Scientist: The target is an SRPBCC family protein from Paraburkholderia: MATVYRDISVEAAAEDVWAALRDPANVAQVFAGVLTEARMENDVRWVTFADGTVIEERVIGVDDAHMRLAYTVGGGRFEHHHATLQVMQDSPQRCRVVWISDFKPDERIQMAEPLTDAGCAALKRNLARR

The starting minibinder is: GLLDELRPLGLSPDFLRFIVAIFLRFQGFDRDALRILNSMTEEDKAESRRAIVENWETTTAVMRATRAWLRRQ

Co-folded model of the target and the binder:
Amino acid sequence: MATVYRDISVEAAAEDVWAALRDPANVAQVFAGVLTEARMENDVRWVTFADGTVIEERVIGVDDAHMRLAYTVGGGRFEHHHATLQVMQDSPQRCRVVWISDFKPDERIQMAEPLTDAGCAALKRNLARR
Amino acid sequence: GLLDELRPLGLSPDFLRFIVAIFLRFQGFDRDALRILNSMTEEDKAESRRAIVENWETTTAVMRATRAWLRRQ
Repeated sequence: MATVYRDISVEAAAEDVWAALRDPANVAQVFAGVLTEARMENDVRWVTFADGTVIEERVIGVDDAHMRLAYTVGGGRFEHHHATLQVMQDSPQRCRVVWISDFKPDERIQMAEPLTDAGCAALKRNLARR
Repeated sequence: GLLDELRPLGLSPDFLRFIVAIFLRFQGFDRDALRILNSMTEEDKAESRRAIVENWETTTAVMRATRAWLRRQ
């Protein structure tokens, strides 16, 4: 199993960041600059990357008590995939977003890391207080 | 070829090769991607990986051009 683990600081209140993340249909706004659009039907969302590639993600759960969203990437790019985004408060005006992805086959990490890093930069930029 | 279409971007050959390789793997062309990646040192790959975020618009442009090129094959 390969893992991508990122813990990023966001200059915004935890409740505001969670409000943006907890709505799974809001994913293209959260990751604007990496994603251009998203469509959601039931528990599945199709997200479009800036190059035109479409990825299917199934939302496994939204846990308000822990400010945690879980999803899995489908469409055959992984044998197994599970990812979570969790908001953790640091101060009234700053939080962290912990993004963990576990997957097989392990060599998919060569794609998963740069895409996650671009996502982290976009999330930090887009969800910062303004 | 693909490299000719990407030449106007003025990027280092190692950065171009890395982006093309990770995108080929993303599109299911694992053998071609591994051939490119195995030709690169770990230090060149690490440097290219760090540059992706700093050059995301350029990275996306390379991915888009590679996708268009693959569709014509």

All structures and effects of sequence changes discussed here are computed predictions, not measurements.

What does F26M do in the binder's second helix?

Colleague: Phe26 lies against the target's Thr53, Ile55, Arg77 and Met111, with a backbone hydrogen bond to Arg77. The change is expected to enhance affinity greatly and is carried forward. Methionine keeps that bond and touches target Phe49, Thr53, Met111 and Leu115, so its flexible chain probably fits this largely hydrophobic pocket better than a rigid ring.

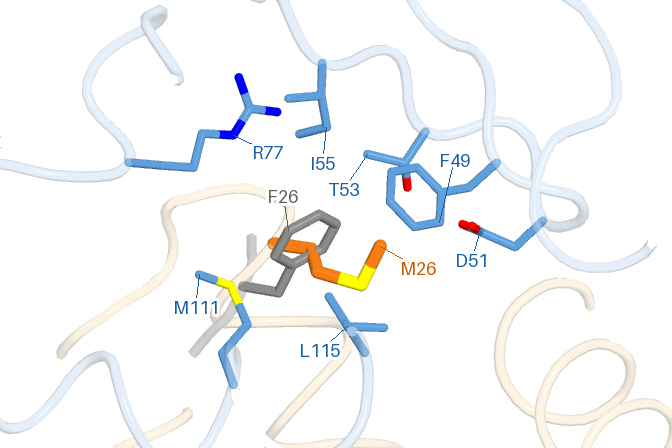
F26M, with the old side chain gray, the new one orange, and target Phe49, Asp51, Thr53, Ile55, Arg77, Met111 and Leu115 blue. In every panel, a dashed line is a polar contact in that particular model; a bond that most other predictions lack is treated as absent in the text.

Scientist: What about R67K, in the fifth helix?

Colleague: Arg67 forms a salt bridge with target Asp51, hydrogen bonds to its backbone and to Thr53, and touches Gly52. Lysine is expected to reduce affinity sharply. Only the bond to the Asp51 backbone survives, suggesting that a single amine cannot replace arginine's broad, multi-donor head despite the shared charge.

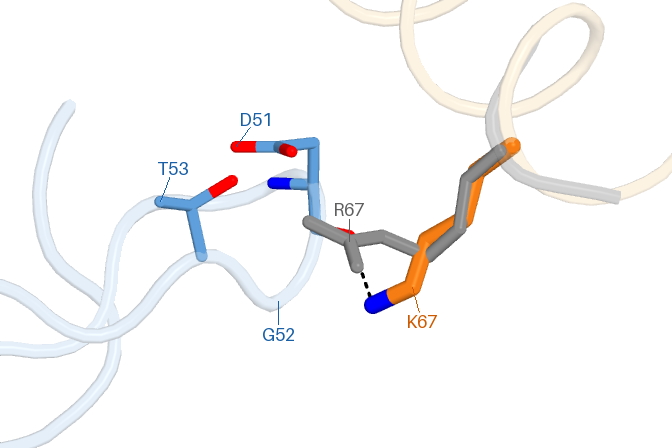
R67K beside target Asp51, Gly52 and Thr53.

Scientist: And M26L?

Colleague: Met26 sits among target Phe49, Thr53, Met111 and Leu115. A large reduction in affinity is expected. Leucine retains only the Met111 contact and the backbone bond to target Arg77. It is hydrophobic too, but its shorter, branched shape may be unable to span the pocket.

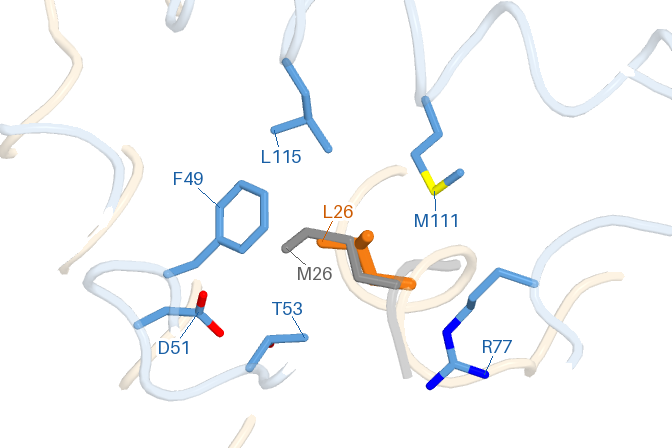
M26L among target Phe49, Thr53, Arg77, Met111 and Leu115.

Scientist: How does L37F fare in the third helix?

Colleague: Leu37 rests on target Gln110. This change is expected to enhance affinity, making F26M+L37F the best design so far. The ring also touches Gln110, while binder Ile22 gains contacts with target Pro114 and Leu115, and binder Arg49 with target Glu113. The benefit may come indirectly, from how the binder settles against that target helix.

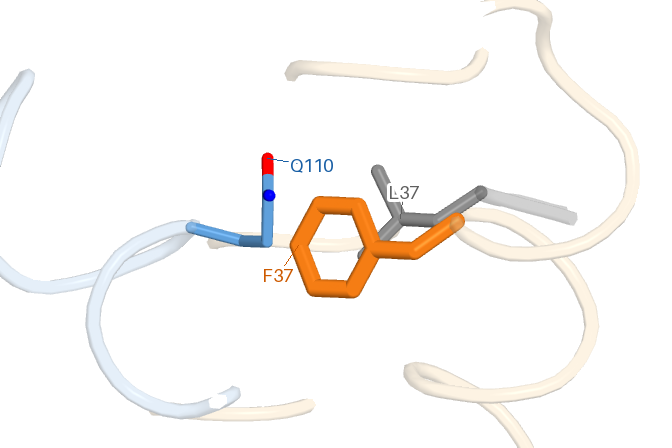
L37F beside target Gln110.

Scientist: What happens with F18W, in the second helix?

Colleague: Phe18 touches target Pro114. Tryptophan is expected to reduce affinity greatly. It still meets Pro114, but binder Ile22 loses target Met111 and binder Lys45 loses target Gln110. The larger ring may nudge its neighbors out of place.

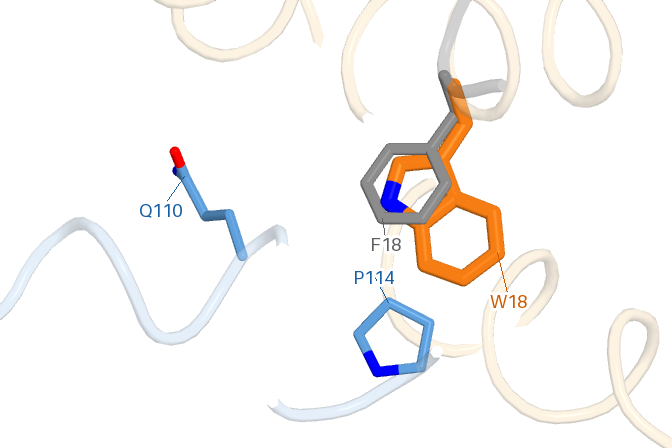
F18W near target Gln110 and Pro114.

Scientist: And I22H, one turn along?

Colleague: Ile22 nestles against target Met111, Pro114 and Leu115. Affinity is expected to fall steeply. The mutant has no reliable predicted placement, so its contacts are unknown, but a polar ring plausibly suits this nonpolar patch poorly.

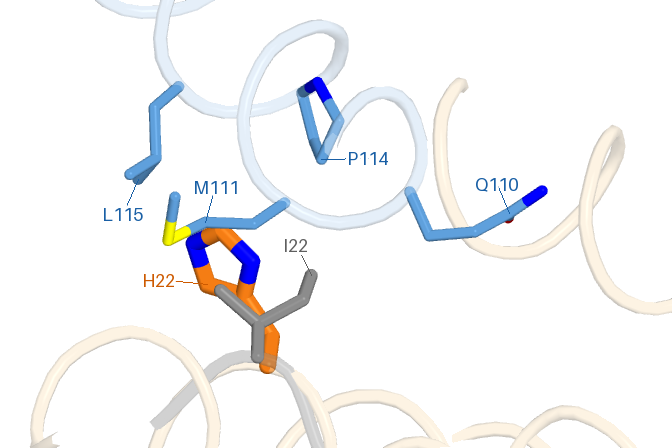
I22H laid onto the earlier design's pose, with target Gln110, Met111, Pro114 and Leu115.

Scientist: What does N38S do in the third helix?

Colleague: Asn38 makes no lasting contact with the target. Expected affinity is essentially unchanged. Serine makes none either, which probably explains the result, and asparagine stays.

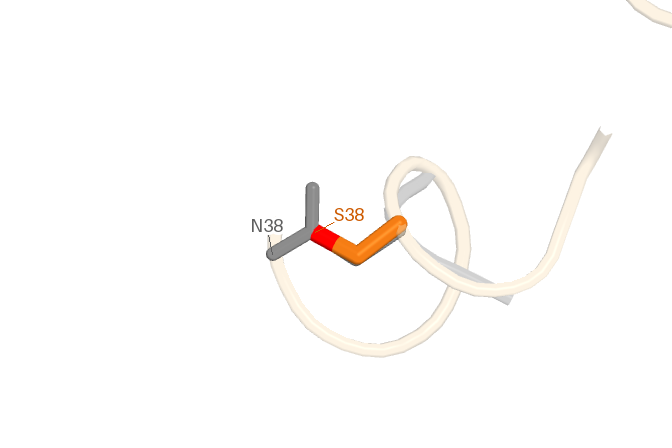
N38S, with no target residue close enough to draw.

Scientist: How about M26G?

Colleague: Met26 reaches from target Phe49 and Thr53 across to Met111 and Leu115. Glycine is expected to reduce affinity severely, and the binder can no longer be placed with confidence. Removing the side chain presumably empties the pocket and may also loosen the binder's helix.

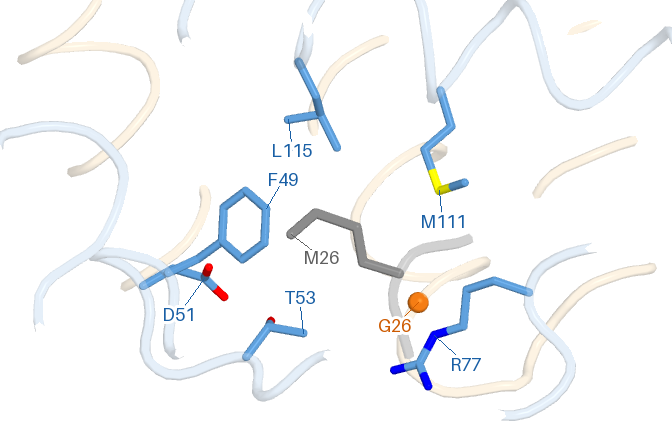
M26G laid onto the earlier design's pose, with target Phe49, Thr53, Arg77, Met111 and Leu115.

Scientist: What is predicted for R67E?

Colleague: Arg67 still bonds with target Asp51 and Thr53. A heavy loss of affinity is expected. No dependable arrangement of the complex emerges, but glutamate would put a negative charge beside Asp51 and remove arginine's hydrogen bond donors, a likely double penalty.

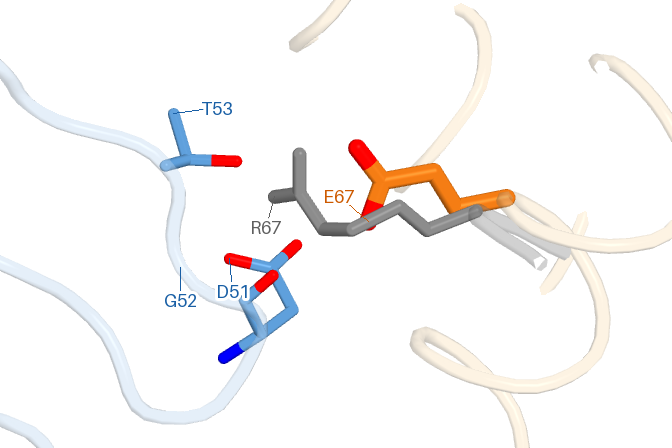
R67E with target Asp51, Gly52 and Thr53.

Scientist: And R25M, in the second helix?

Colleague: Arg25 lies against target Arg108 and Met111, bringing two positive charges close together. Methionine is expected to enhance affinity, so the best design so far becomes F26M+L37F+R25M. Met25 keeps both contacts and adds a backbone hydrogen bond to Arg108. Relief of repulsion probably outweighs the losses elsewhere: binder Ile22 and Lys45 leave target Met111 and Gln110, respectively, and binder Arg49 loses a salt bridge to target Glu113.

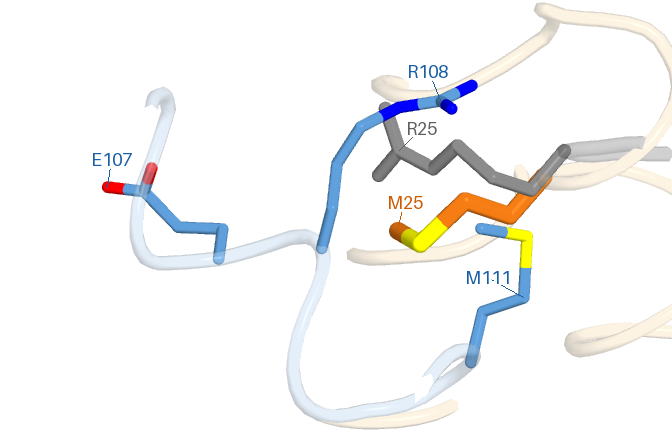
R25M beside target Glu107, Arg108 and Met111.

Scientist: What does I22V do to that design?

Colleague: Ile22 now touches target Pro114 and Leu115. Affinity is expected to hold steady, and isoleucine remains. Valine keeps only Leu115, so a smaller side chain seems acceptable here if it stays nonpolar.

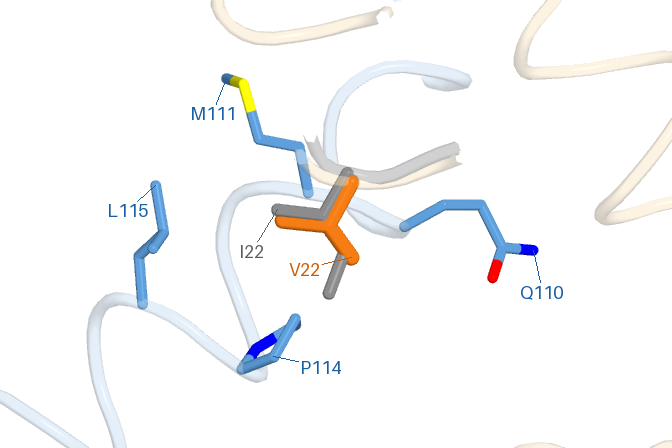
I22V near target Gln110, Met111, Pro114 and Leu115.

Scientist: How about T60V, in the fifth helix?

Colleague: Thr60 rests on Ala50 and Asp51 in a target loop. The mutant has about the same expected affinity and is not kept. The similarly shaped valine touches only Ala50, suggesting that threonine's hydroxyl contributes little.

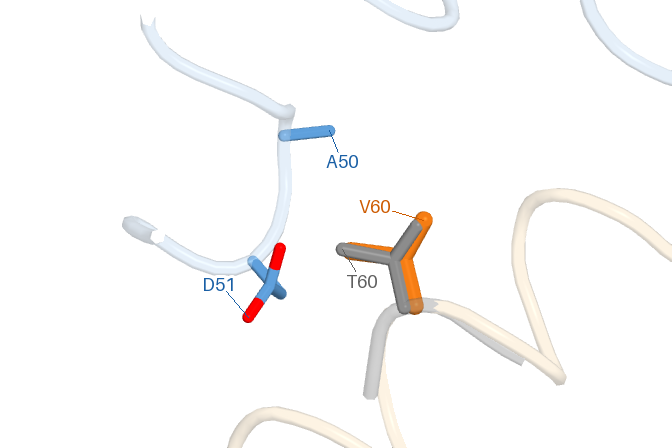
T60V beside target Ala50 and Asp51.

Scientist: And I52F, in the fourth helix?

Colleague: Ile52 contacts target Pro114. No real shift in affinity is expected, so it stays. Phenylalanine adds target Leu115, and binder Ile22 and Val53 gain target Met111 and Ala118, respectively. However, binder Trp56 loses Leu115, so the gains and the loss may cancel.

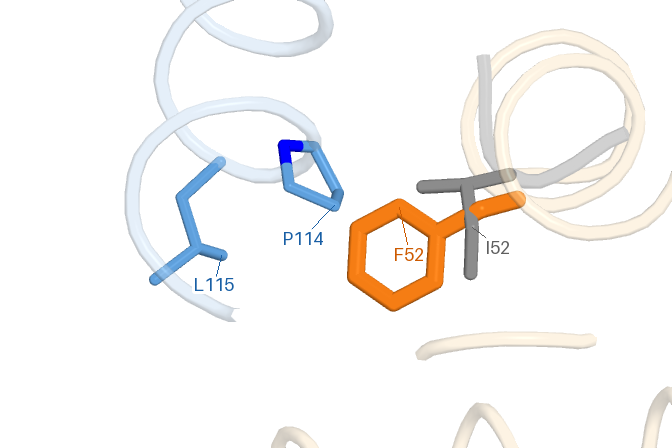
I52F with target Pro114 and Leu115.

Scientist: What comes of D30N, in the third helix?

Colleague: Asp30 forms a salt bridge with target Arg108. Predicted affinity stays level, and the change is set aside. Asparagine still touches Arg108, binder Met25 loses its backbone bond to that residue, and binder Arg49 regains its salt bridge with target Glu113. One charge pair may compensate for the other.

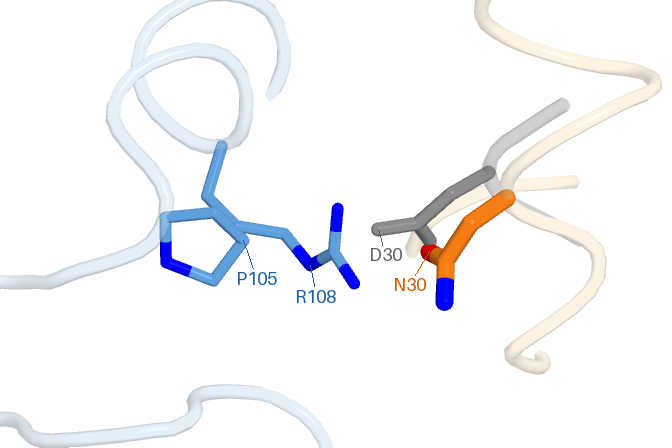
D30N near target Pro105 and Arg108.

Scientist: What about F29Y?

Colleague: Phe29 sits in a binder loop without consistently touching the target. The change is expected to be neutral for affinity and is not adopted. Tyrosine's added hydroxyl apparently finds no target partner.

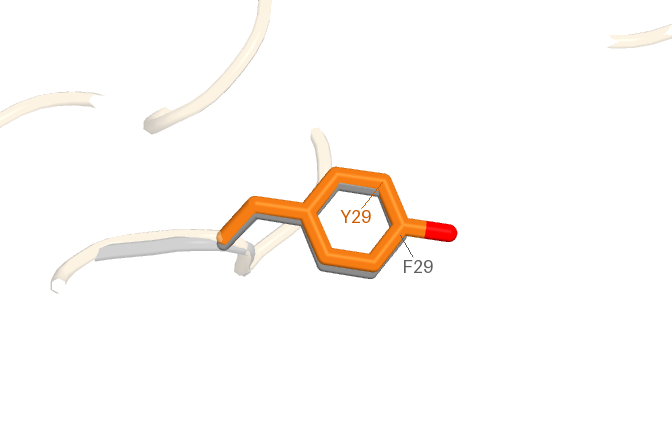
F29Y, with no target residue near enough to show.

Scientist: How does F37T compare?

Colleague: Phe37 leans on target Gln110. Expected affinity is much the same, so phenylalanine stays. Threonine also reaches Gln110, as binder Met25 now does, while binder Ile22 regains target Met111 and binder Arg49 pairs with target Glu113. A ring appears unnecessary here.

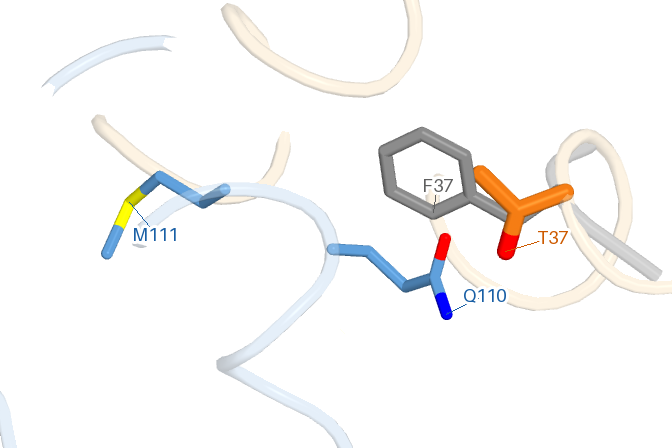
F37T beside target Gln110 and Met111.

Scientist: And F37L, restoring the starting residue?

Colleague: This again replaces the ring on target Gln110. Affinity is expected to remain similar, and Phe37 is retained. Leucine holds that contact, binder Lys45 hydrogen bonds to Gln110, and binder Ile22 trades target Leu115 for Met111. Phenylalanine's earlier advantage may fade once binder Met25 is present, though the contacts do not say why.

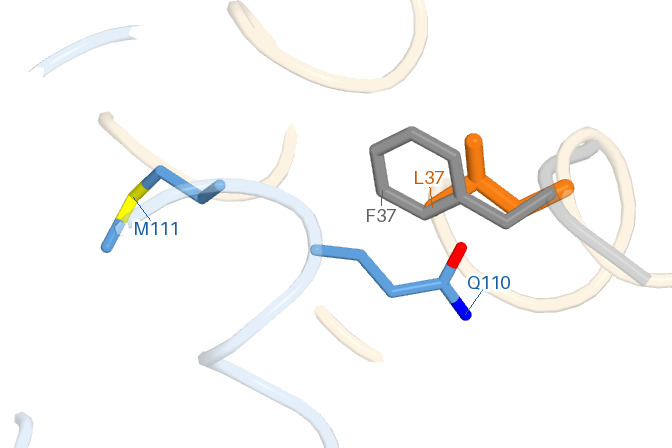
F37L beside target Gln110 and Met111.

Scientist: What does R49A do in the fourth helix?

Colleague: Arg49 touches target Pro114 in the best design so far. Alanine is expected to leave affinity about where it is and is not carried forward. It makes no steady contact, binder Ile22 gains target Met111, and binder Phe23 loses target Asp51. This arginine seems dispensable.

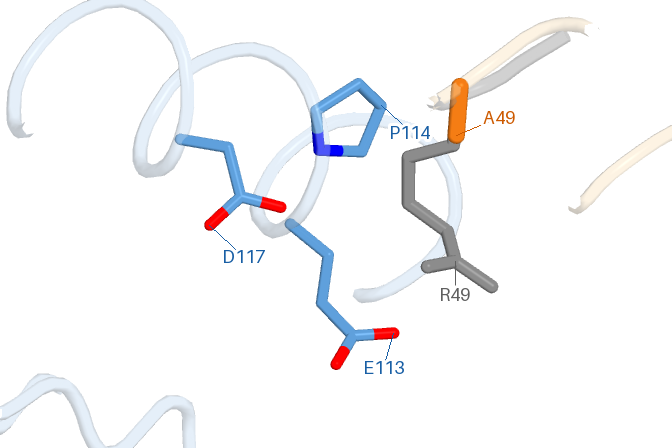
R49A near target Glu113, Pro114 and Asp117.

Scientist: And M63V, in the fifth helix?

Colleague: Met63 lies against target Asp51. Valine is expected to reduce affinity greatly. It still touches Asp51, but binder Phe23 loses that residue and binder Trp56 loses target Leu115. A short, branched side chain may disturb the helix or its neighbors, although both losses also occur separately in neutral mutants, so the contacts do not fully explain it.

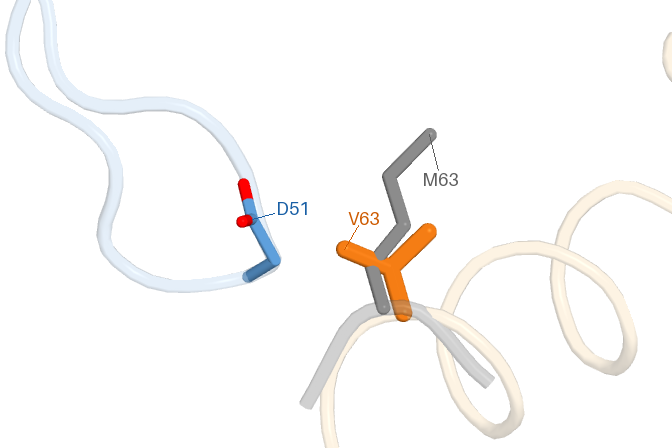
M63V beside target Asp51.

Scientist: Which design is best overall?

Colleague: It is F26M+L37F+R25M, with a confidently predicted interface and far higher expected affinity than the start: GLLDELRPLGLSPDFLRFIVAIFLMMQGFDRDALRIFNSMTEEDKAESRRAIVENWETTTAVMRATRAWLRRQ

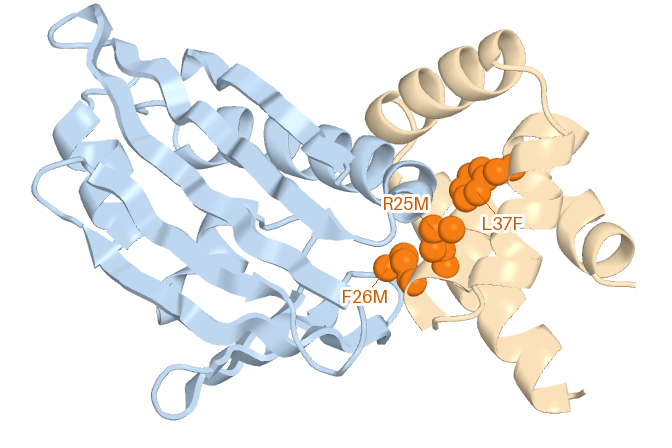
The whole final complex, with the target pale blue, the binder pale orange, and the side chains changed by F26M+L37F+R25M as orange spheres.

Scientist: What does this target want from a binder?

Colleague: The predictions favor a long, flexible hydrophobic side chain at binder position 26, where methionine reaches target Phe49, Thr53, Met111 and Leu115. They also favor binder Arg67 bonding with target Asp51 and Thr53, supported by binder Met63. Along the target's helical face, they prefer uncharged methionine at binder position 25 beside target Arg108, phenylalanine at 18 on target Pro114, and isoleucine or valine at 22 on target Leu115.

Binder positions 29, 30, 38, 49, 52 and 60 tolerate the changes tried, as does 37 once Met25 is present. The predictions argue against phenylalanine, leucine or glycine at 26, lysine or glutamate at 67, valine at 63, tryptophan's extra bulk at 18, polar histidine at 22, and arginine at 25 facing the target's own positive charge.